# Mutations at the interface between an antibody Fv and ferredoxin Fer

The target was the bacterial ferredoxin Fer: MKILFHRSKCIGCNYCVEQAPQRWQMSRRDGKCVLVGGRLKGTMHQADVGEEERESVERAASVCPVKIIRIAR

The starting antibody Fv had these heavy and light chains: VH: EVQLVESGGSVVQPGRALRLSCAASGITFDYSNMYWVRQAPGKGLEWLGYISGSDGDTYYADSVKGRFTISRDNSKNTLYLQMNSLRIEDTAVYYCAKDLSDGYPNRFGMEVWGQGTTVTVSS VL: QSVLTQPRSVSGSPGQSVTISCTGTSSDLLAGRKVSWYQQHPGKAPKFMIYDNSKRPSGVPDRFSGSKSGNTASLIISGLQAEDEADYYCSSLGLLGRQVFGGGTQLTVL

Co-folded model of the target and the binder:
Amino acid sequence: MKILFHRSKCIGCNYCVEQAPQRWQMSRRDGKCVLVGGRLKGTMHQADVGEEERESVERAASVCPVKIIRIAR
Amino acid sequence: EVQLVESGGSVVQPGRALRLSCAASGITFDYSNMYWVRQAPGKGLEWLGYISGSDGDTYYADSVKGRFTISRDNSKNTLYLQMNSLRIEDTAVYYCAKDLSDGYPNRFGMEVWGQGTTVTVSS
Amino acid sequence: QSVLTQPRSVSGSPGQSVTISCTGTSSDLLAGRKVSWYQQHPGKAPKFMIYDNSKRPSGVPDRFSGSKSGNTASLIISGLQAEDEADYYCSSLGLLGRQVFGGGTQLTVL
Repeated sequence: MKILFHRSKCIGCNYCVEQAPQRWQMSRRDGKCVLVGGRLKGTMHQADVGEEERESVERAASVCPVKIIRIAR
Repeated sequence: EVQLVESGGSVVQPGRALRLSCAASGITFDYSNMYWVRQAPGKGLEWLGYISGSDGDTYYADSVKGRFTISRDNSKNTLYLQMNSLRIEDTAVYYCAKDLSDGYPNRFGMEVWGQGTTVTVSS
Repeated sequence: QSVLTQPRSVSGSPGQSVTISCTGTSSDLLAGRKVSWYQQHPGKAPKFMIYDNSKRPSGVPDRFSGSKSGNTASLIISGLQAEDEADYYCSSLGLLGRQVFGGGTQLTVL
């Protein structure tokens, strides 16, 4: 599956890290989450990850207050 | 030792503008999320918005979006609230507050509050 | 449109316990979110009492405790004292990056 993450809109709440610590980490440089294995393409960070991570990534997307985590195919 | 002091509250007519200041001492202001909250007479607390310490991004309540602007001057350790097109319902005590965390992660808990400055909008 | 609902008032006698509830108006507003509680005496600024659902800042007595289950948070005050008479607000980070306050609960100590 493909994860889309609009990092520039992250508010630094750490909720995504709490749900999927294998996929998000907090950056100390700017206080925003980093999508592990992500690459910036345009305005979005993107990563291709295995389907075994689907449930934790769906939880991270659900708790994000600014709705900047999306799953695409 | 962290202290916040608001100033600039006054009595103004509807449609006028007013700028509030919040002077901070005893903190590393550069990394702190800062908040504005108001309380109308006899009413509850209303969150107005915040400014991120990490990148200066701002977020606003719908009730003030487009009329109010939050800014900060890190060299003066001062938070500002520019209020334009003031309305009678903007009458309140205005508080600034500092987030619990001085950086990472942001906790979105208002640890330190000023004592407030009063804005009265009346004709 | 996100609202946190609190009872308008609660009362208790000195030495007793009271619970103040805080419920999100949407069924999952508070799920996965952190709740803070604030105390406000008349004419004073709010005071930070509970964060991260249940943690106390330094200087807050341990007779104040917090919990959260699903879409409802609770502030529990045990061993009530006269100075606990105040307004209490819950708050959480809501949708679209907005913080939300509850409507407040007036605690009377009889």

Residues were numbered sequentially along each chain. All structures were modelled, so every effect on binding was a prediction rather than a measurement.

The site spanned three stretches of the target. Heavy CDR-H2 and CDR-H3 met target R28–K32, while light CDR-L1 and CDR-L3 met target V63–P65. Both chains shared target I11–E18. Salt bridges joined heavy D55 and D57 to target K32, and light K34 to target E18. Each round began from the best design so far, termed the parent sequence.

## Round 1. Heavy Y104G + heavy N106P + light R33Y

Heavy Y104 lay against target R28, D30 and G31, and heavy N106 hydrogen-bonded to the backbone of target I11 and G12. Light R33 rested on target Y15 and bonded to the backbone of target V63. The triple variant's predicted grip on the target loosened, and the parent sequence was kept. No reliable bound structure emerged, and the loss could not be assigned to any one mutation.

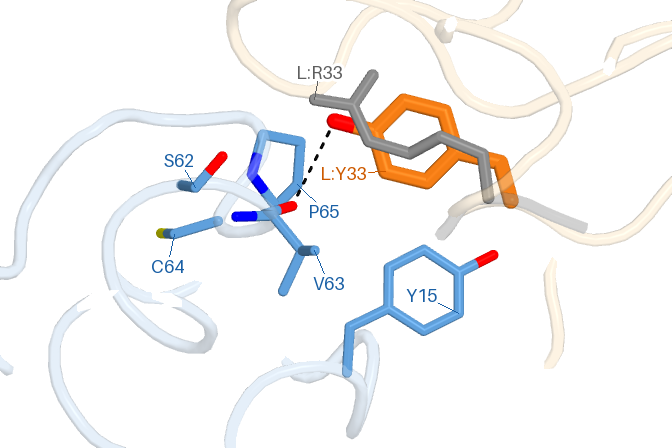
Light R33Y is shown with the old side chain gray, the new one orange, and target Y15 and S62–P65 blue. Throughout, dashed lines are the polar contacts of just the one model drawn; a bond that most other predictions lack is treated as absent in the text.

## Round 2. Light R33F

Phenylalanine replaced the CDR-L1 arginine that engaged target Y15 and the V63 backbone. The variant's modelled grip was no tighter or looser than before, and it was not retained. The ring contacted target Y15, V63 and P65, so nonpolar contact may have offset the lost hydrogen bond in this background.

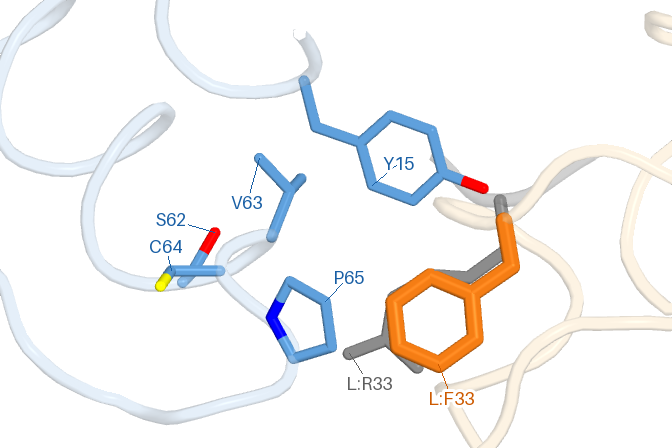
Light R33F is shown with target Y15 and S62–P65.

## Round 3. Heavy P105Y

Heavy P105, in CDR-H3, sat against target N14. The binder with tyrosine here was predicted to be comparable to the parent sequence, which stood. The tyrosine reached target M26 as well as N14, but heavy Y104 lost contact with target D30 and G31, and heavy N106 lost its backbone bond to target G12. These changes plausibly cancelled out.

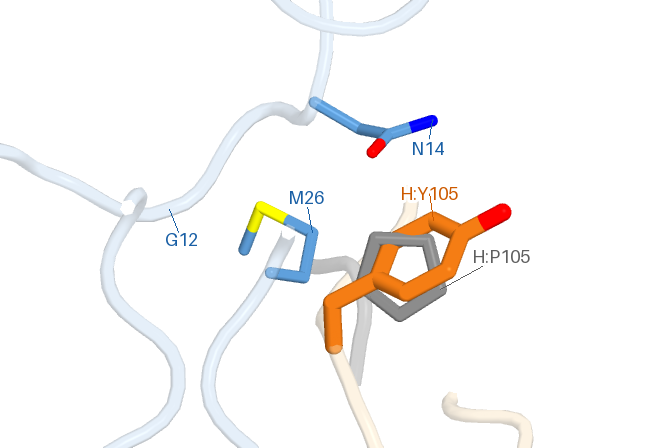
Heavy P105Y is shown with target G12, N14 and M26.

## Round 4. Heavy S52R + heavy S54K + light L96G

In CDR-H2, heavy S52 had no persistent partner, while heavy S54 hydrogen-bonded to the backbone of target D30. In CDR-L3, light L96 shared a backbone hydrogen bond with target P65. The computed effect was favorable for binding, and all three mutations entered the parent sequence.

Heavy R52 bonded to the backbone of target I11 and D30 and lay along target K32. Heavy K54 touched target D30 without the serine's bond, and light G96 preserved the link to target P65. Arginine's ability to bridge two target segments was a plausible cause, although no variant isolated it.

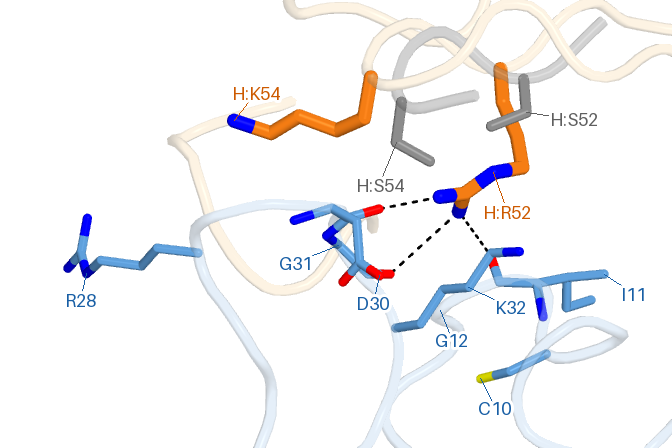
Heavy S52R + heavy S54K are shown with target C10–G12, R28 and D30–K32.

## Round 5. Heavy Y104G

This mutation removed a CDR-H3 ring that now covered target M26, R28 and G31. The predicted grip neither tightened nor loosened, and tyrosine was kept. Glycine made no lasting contact, suggesting that the ring contributed little net binding despite its reach.

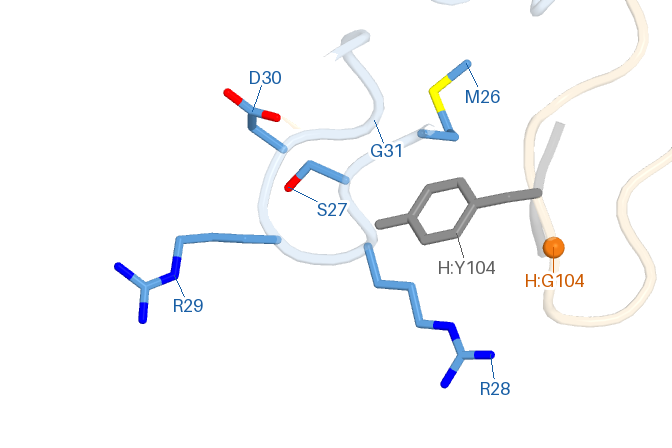
Heavy Y104G is shown with target M26–G31.

## Round 6. Light G96D

Light G96 held target P65 through a bond between their backbones. With aspartate, the modelled grip was looser than before, and the mutation was dropped. Light D96 only grazed target P65 and V66, the backbone bond passed to light G97, and light L93 lost target I11. The charged side chain probably shifted how the loop sat on this nonpolar patch.

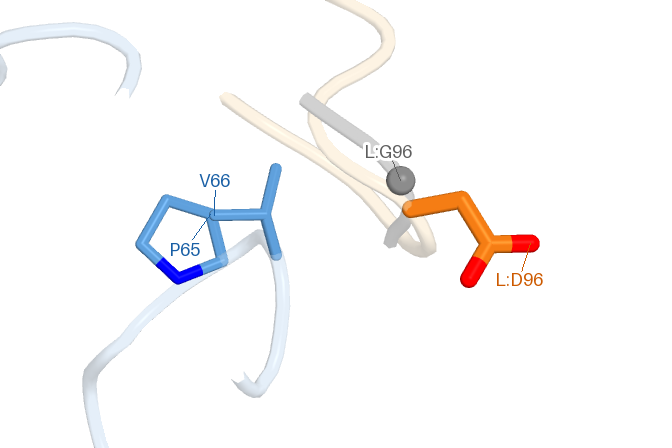
Light G96D is shown with target P65 and V66.

## Round 7. Heavy P105A

Alanine replaced the proline beside target N14. This binder was expected to match the parent sequence, which remained unchanged. Alanine made only faint contact with target M26. Together with round 3, this suggested that the position depended little on side-chain size.

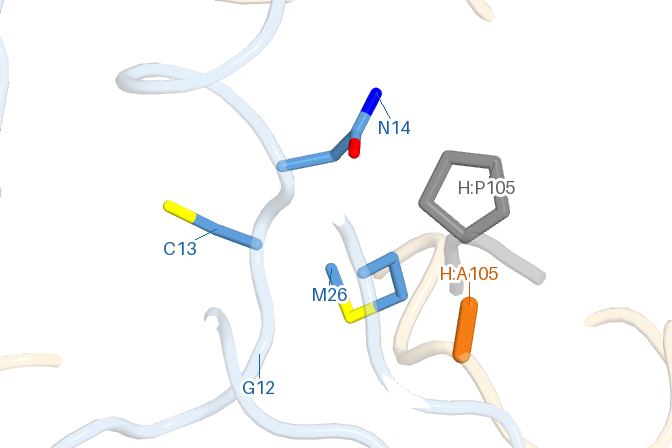
Heavy P105A is shown with target G12–N14 and M26.

## Round 8. Light L30R

Light L30, in CDR-L1, had no stable contact with the target. The predicted effect of arginine was favorable for binding, and it was carried forward. Light R30 hydrogen-bonded to the backbone and side chain of target S62. Light R33 also settled against target V63, while light K34 lost its backbone bond to target Y15. A long polar side chain apparently suited this edge of the site better than leucine.

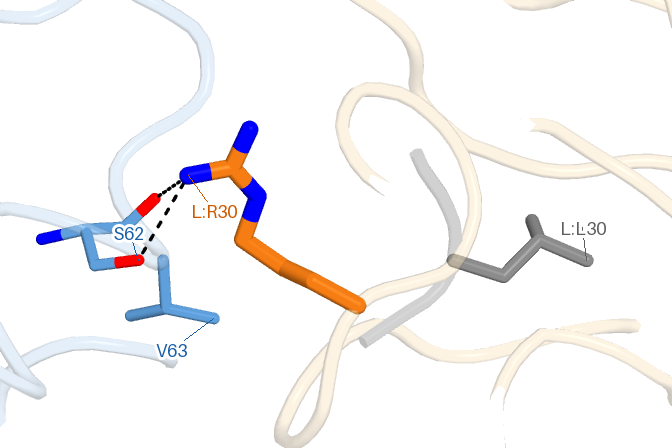
Light L30R is shown with target S62 and V63.

## Round 9. Light R33F

Light R33 now leaned on target Y15 and V63 and still bonded to the latter's backbone. The predicted grip of the phenylalanine variant loosened sharply, and arginine stayed. The ring touched both residues but could not supply the hydrogen bond, while light K34 regained its bond to target Y15.

Unlike in round 2, the ring made no steady contact with target P65, which may have left the loss uncompensated. The mutation's effect evidently depended on the surrounding sequence.

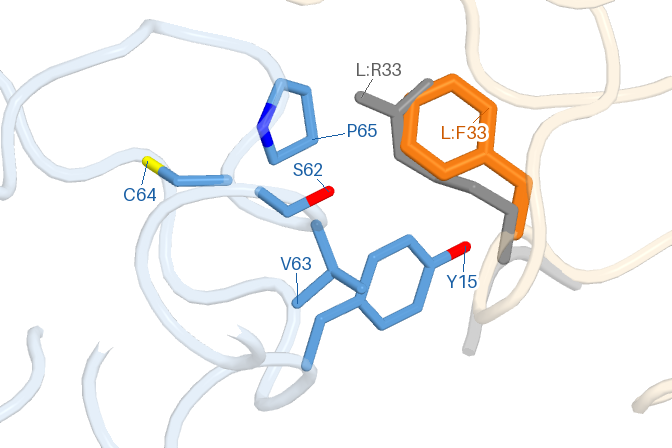
Light R33F is shown with target Y15 and S62–P65.

## Round 10. Light G97P

Light G97, in CDR-L3, only brushed target I11, P65 and V66. The proline variant's computed grip was far looser than before, and it was discarded. Proline pressed against target I11 and V66, but light L93 lost target I11, light R33 lost its packing against target V63, and light R30 lost its bond to the target S62 backbone. Proline's restricted backbone may have distorted the loop and displaced its neighbors.

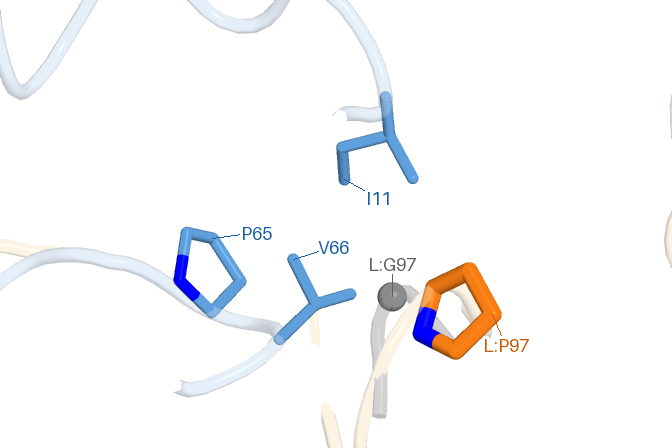
Light G97P is shown with target I11, P65 and V66.

## Round 11. Light R30E

This mutation reversed the charge of the residue bonded to target S62. The resulting binder was predicted to be on a par with the parent sequence, so arginine remained. Glutamate found no steady partner, and light R33 lay near the similarly charged target K67. The gain in round 8 may therefore have owed more to exchanging leucine for a polar residue than to the bonds with target S62.

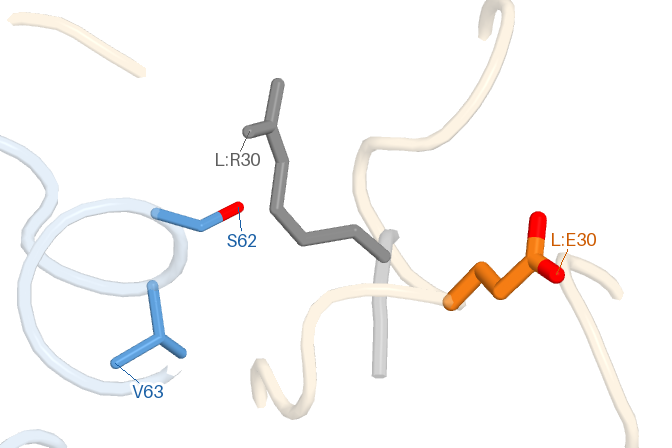
Light R30E is shown with target S62 and V63.

## Round 12. Heavy D57N

Heavy D57, in CDR-H2, had initially formed a salt bridge with target K32 but now made only marginal contact. The computed effect of asparagine was strongly unfavorable for binding, and aspartate was retained. The variant could not be placed confidently on the target, so contacts offered no explanation. Possibly the acid balanced the positive charges of heavy R52, heavy K54 and target K32.

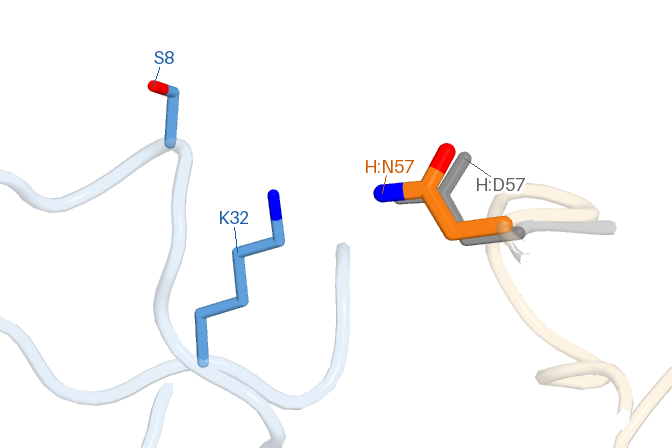
Heavy D57N is shown with target S8 and K32.

## Round 13. Light G94Y

Light G94, in CDR-L3, lay just within reach of target P65. With tyrosine, the predicted grip loosened greatly, and the parent sequence stood. Tyrosine likewise only skimmed target P65, while heavy P105 gained contact with target M26. Neither observation explained the loss, though the loop may have needed glycine's small size or backbone freedom.

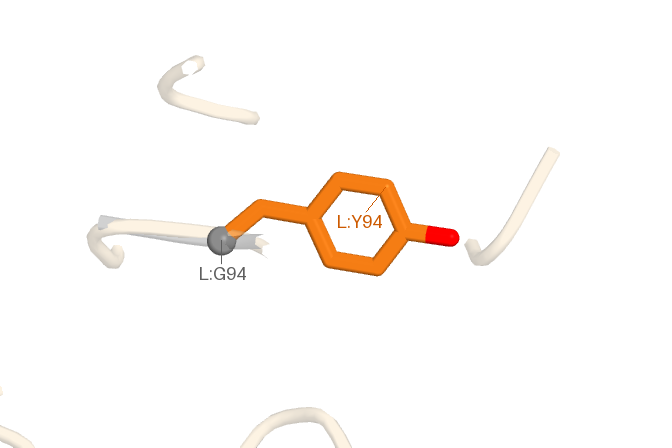
Light G94Y is shown with no target residue near enough to be drawn.

## Round 14. Light L95D

Light L95, in CDR-L3, rested against target K67. The aspartate variant's modelled grip was tighter than before, and it became the parent sequence. Light D95 itself scarcely met target P65 and K67. However, light A31 gained contact with target V63, and light R33 reached target P65 and bonded to the target C64 backbone, while light R30 lost its bond to the target S62 backbone. The acid may have eased repulsion between light R33 and target K67, although no salt bridge appeared.

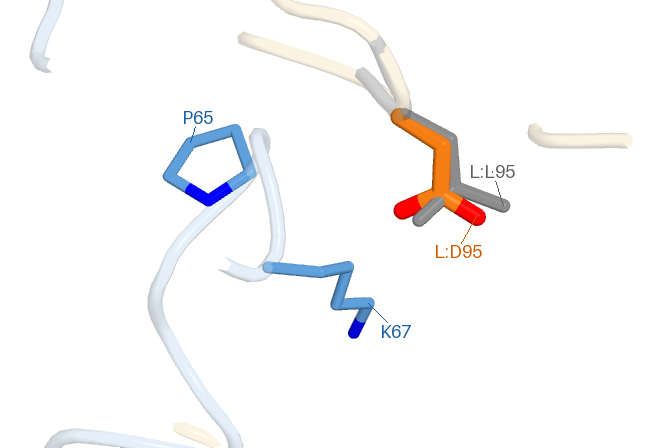
Light L95D is shown with target P65 and K67.

## Round 15. Heavy K54Y

Heavy K54, in CDR-H2, contacted only target D30. The binder with tyrosine was predicted to be stronger than the parent sequence and replaced it. The ring extended across target R29, D30 and G31, probably covering this turn better than lysine while removing a positive charge from a basic neighborhood.

Elsewhere, light R30 regained its bond to the target S62 backbone, light A31 left target V63, and light R33 drew away from target P65 and K67.

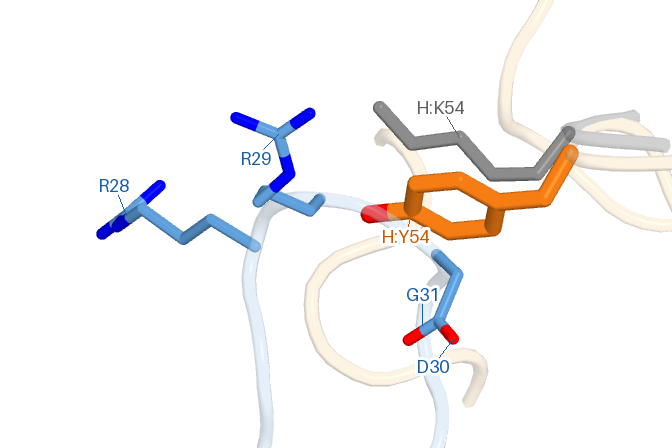
Heavy K54Y is shown with target R28–G31.

## The final design and the target's preferences

The best design overall was: VH: EVQLVESGGSVVQPGRALRLSCAASGITFDYSNMYWVRQAPGKGLEWLGYIRGYDGDTYYADSVKGRFTISRDNSKNTLYLQMNSLRIEDTAVYYCAKDLSDGYPNRFGMEVWGQGTTVTVSS VL: QSVLTQPRSVSGSPGQSVTISCTGTSSDLRAGRKVSWYQQHPGKAPKFMIYDNSKRPSGVPDRFSGSKSGNTASLIISGLQAEDEADYYCSSLGDGGRQVFGGGTQLTVL

It differed from the start by heavy S52R + heavy S54Y + light L30R + light L95D + light L96G. Its predicted binding was far better, and its interface was modelled with confidence.

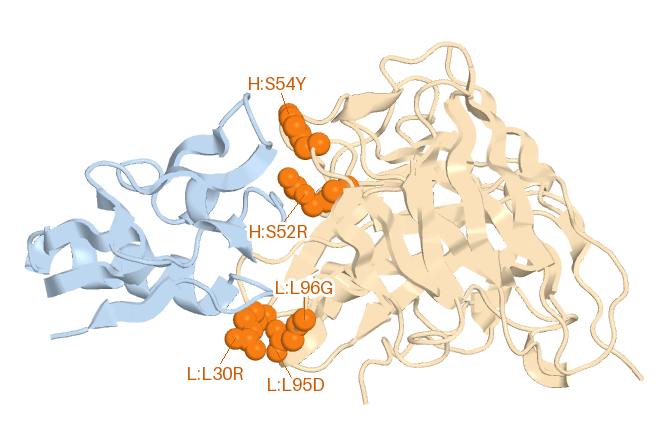
The final complex is shown with the target pale blue, the binder pale orange, and side chains that differ from the start as orange spheres.

The predictions favored designs with nonpolar side chains at heavy Y59, heavy F108 and light L93 around target I11, flanked by salt bridges from heavy D55 to target K32 and light K34 to target E18, although none of these positions was varied. They also favored hydrogen bonds to the target backbone, supplied by arginines at heavy 52 and light 33 and by the main chain of light G96. An aromatic ring suited heavy 54, acids suited heavy 57 and light 95, and a long polar residue of either charge suited light 30. Heavy 104 and 105 tolerated the single mutations tried.

The changes to avoid, by these predictions, were neutralizing heavy D57, exchanging light R33 for an aromatic residue in the later background, and replacing the CDR-L3 glycines with tyrosine at light 94, aspartate at light 96 or proline at light 97.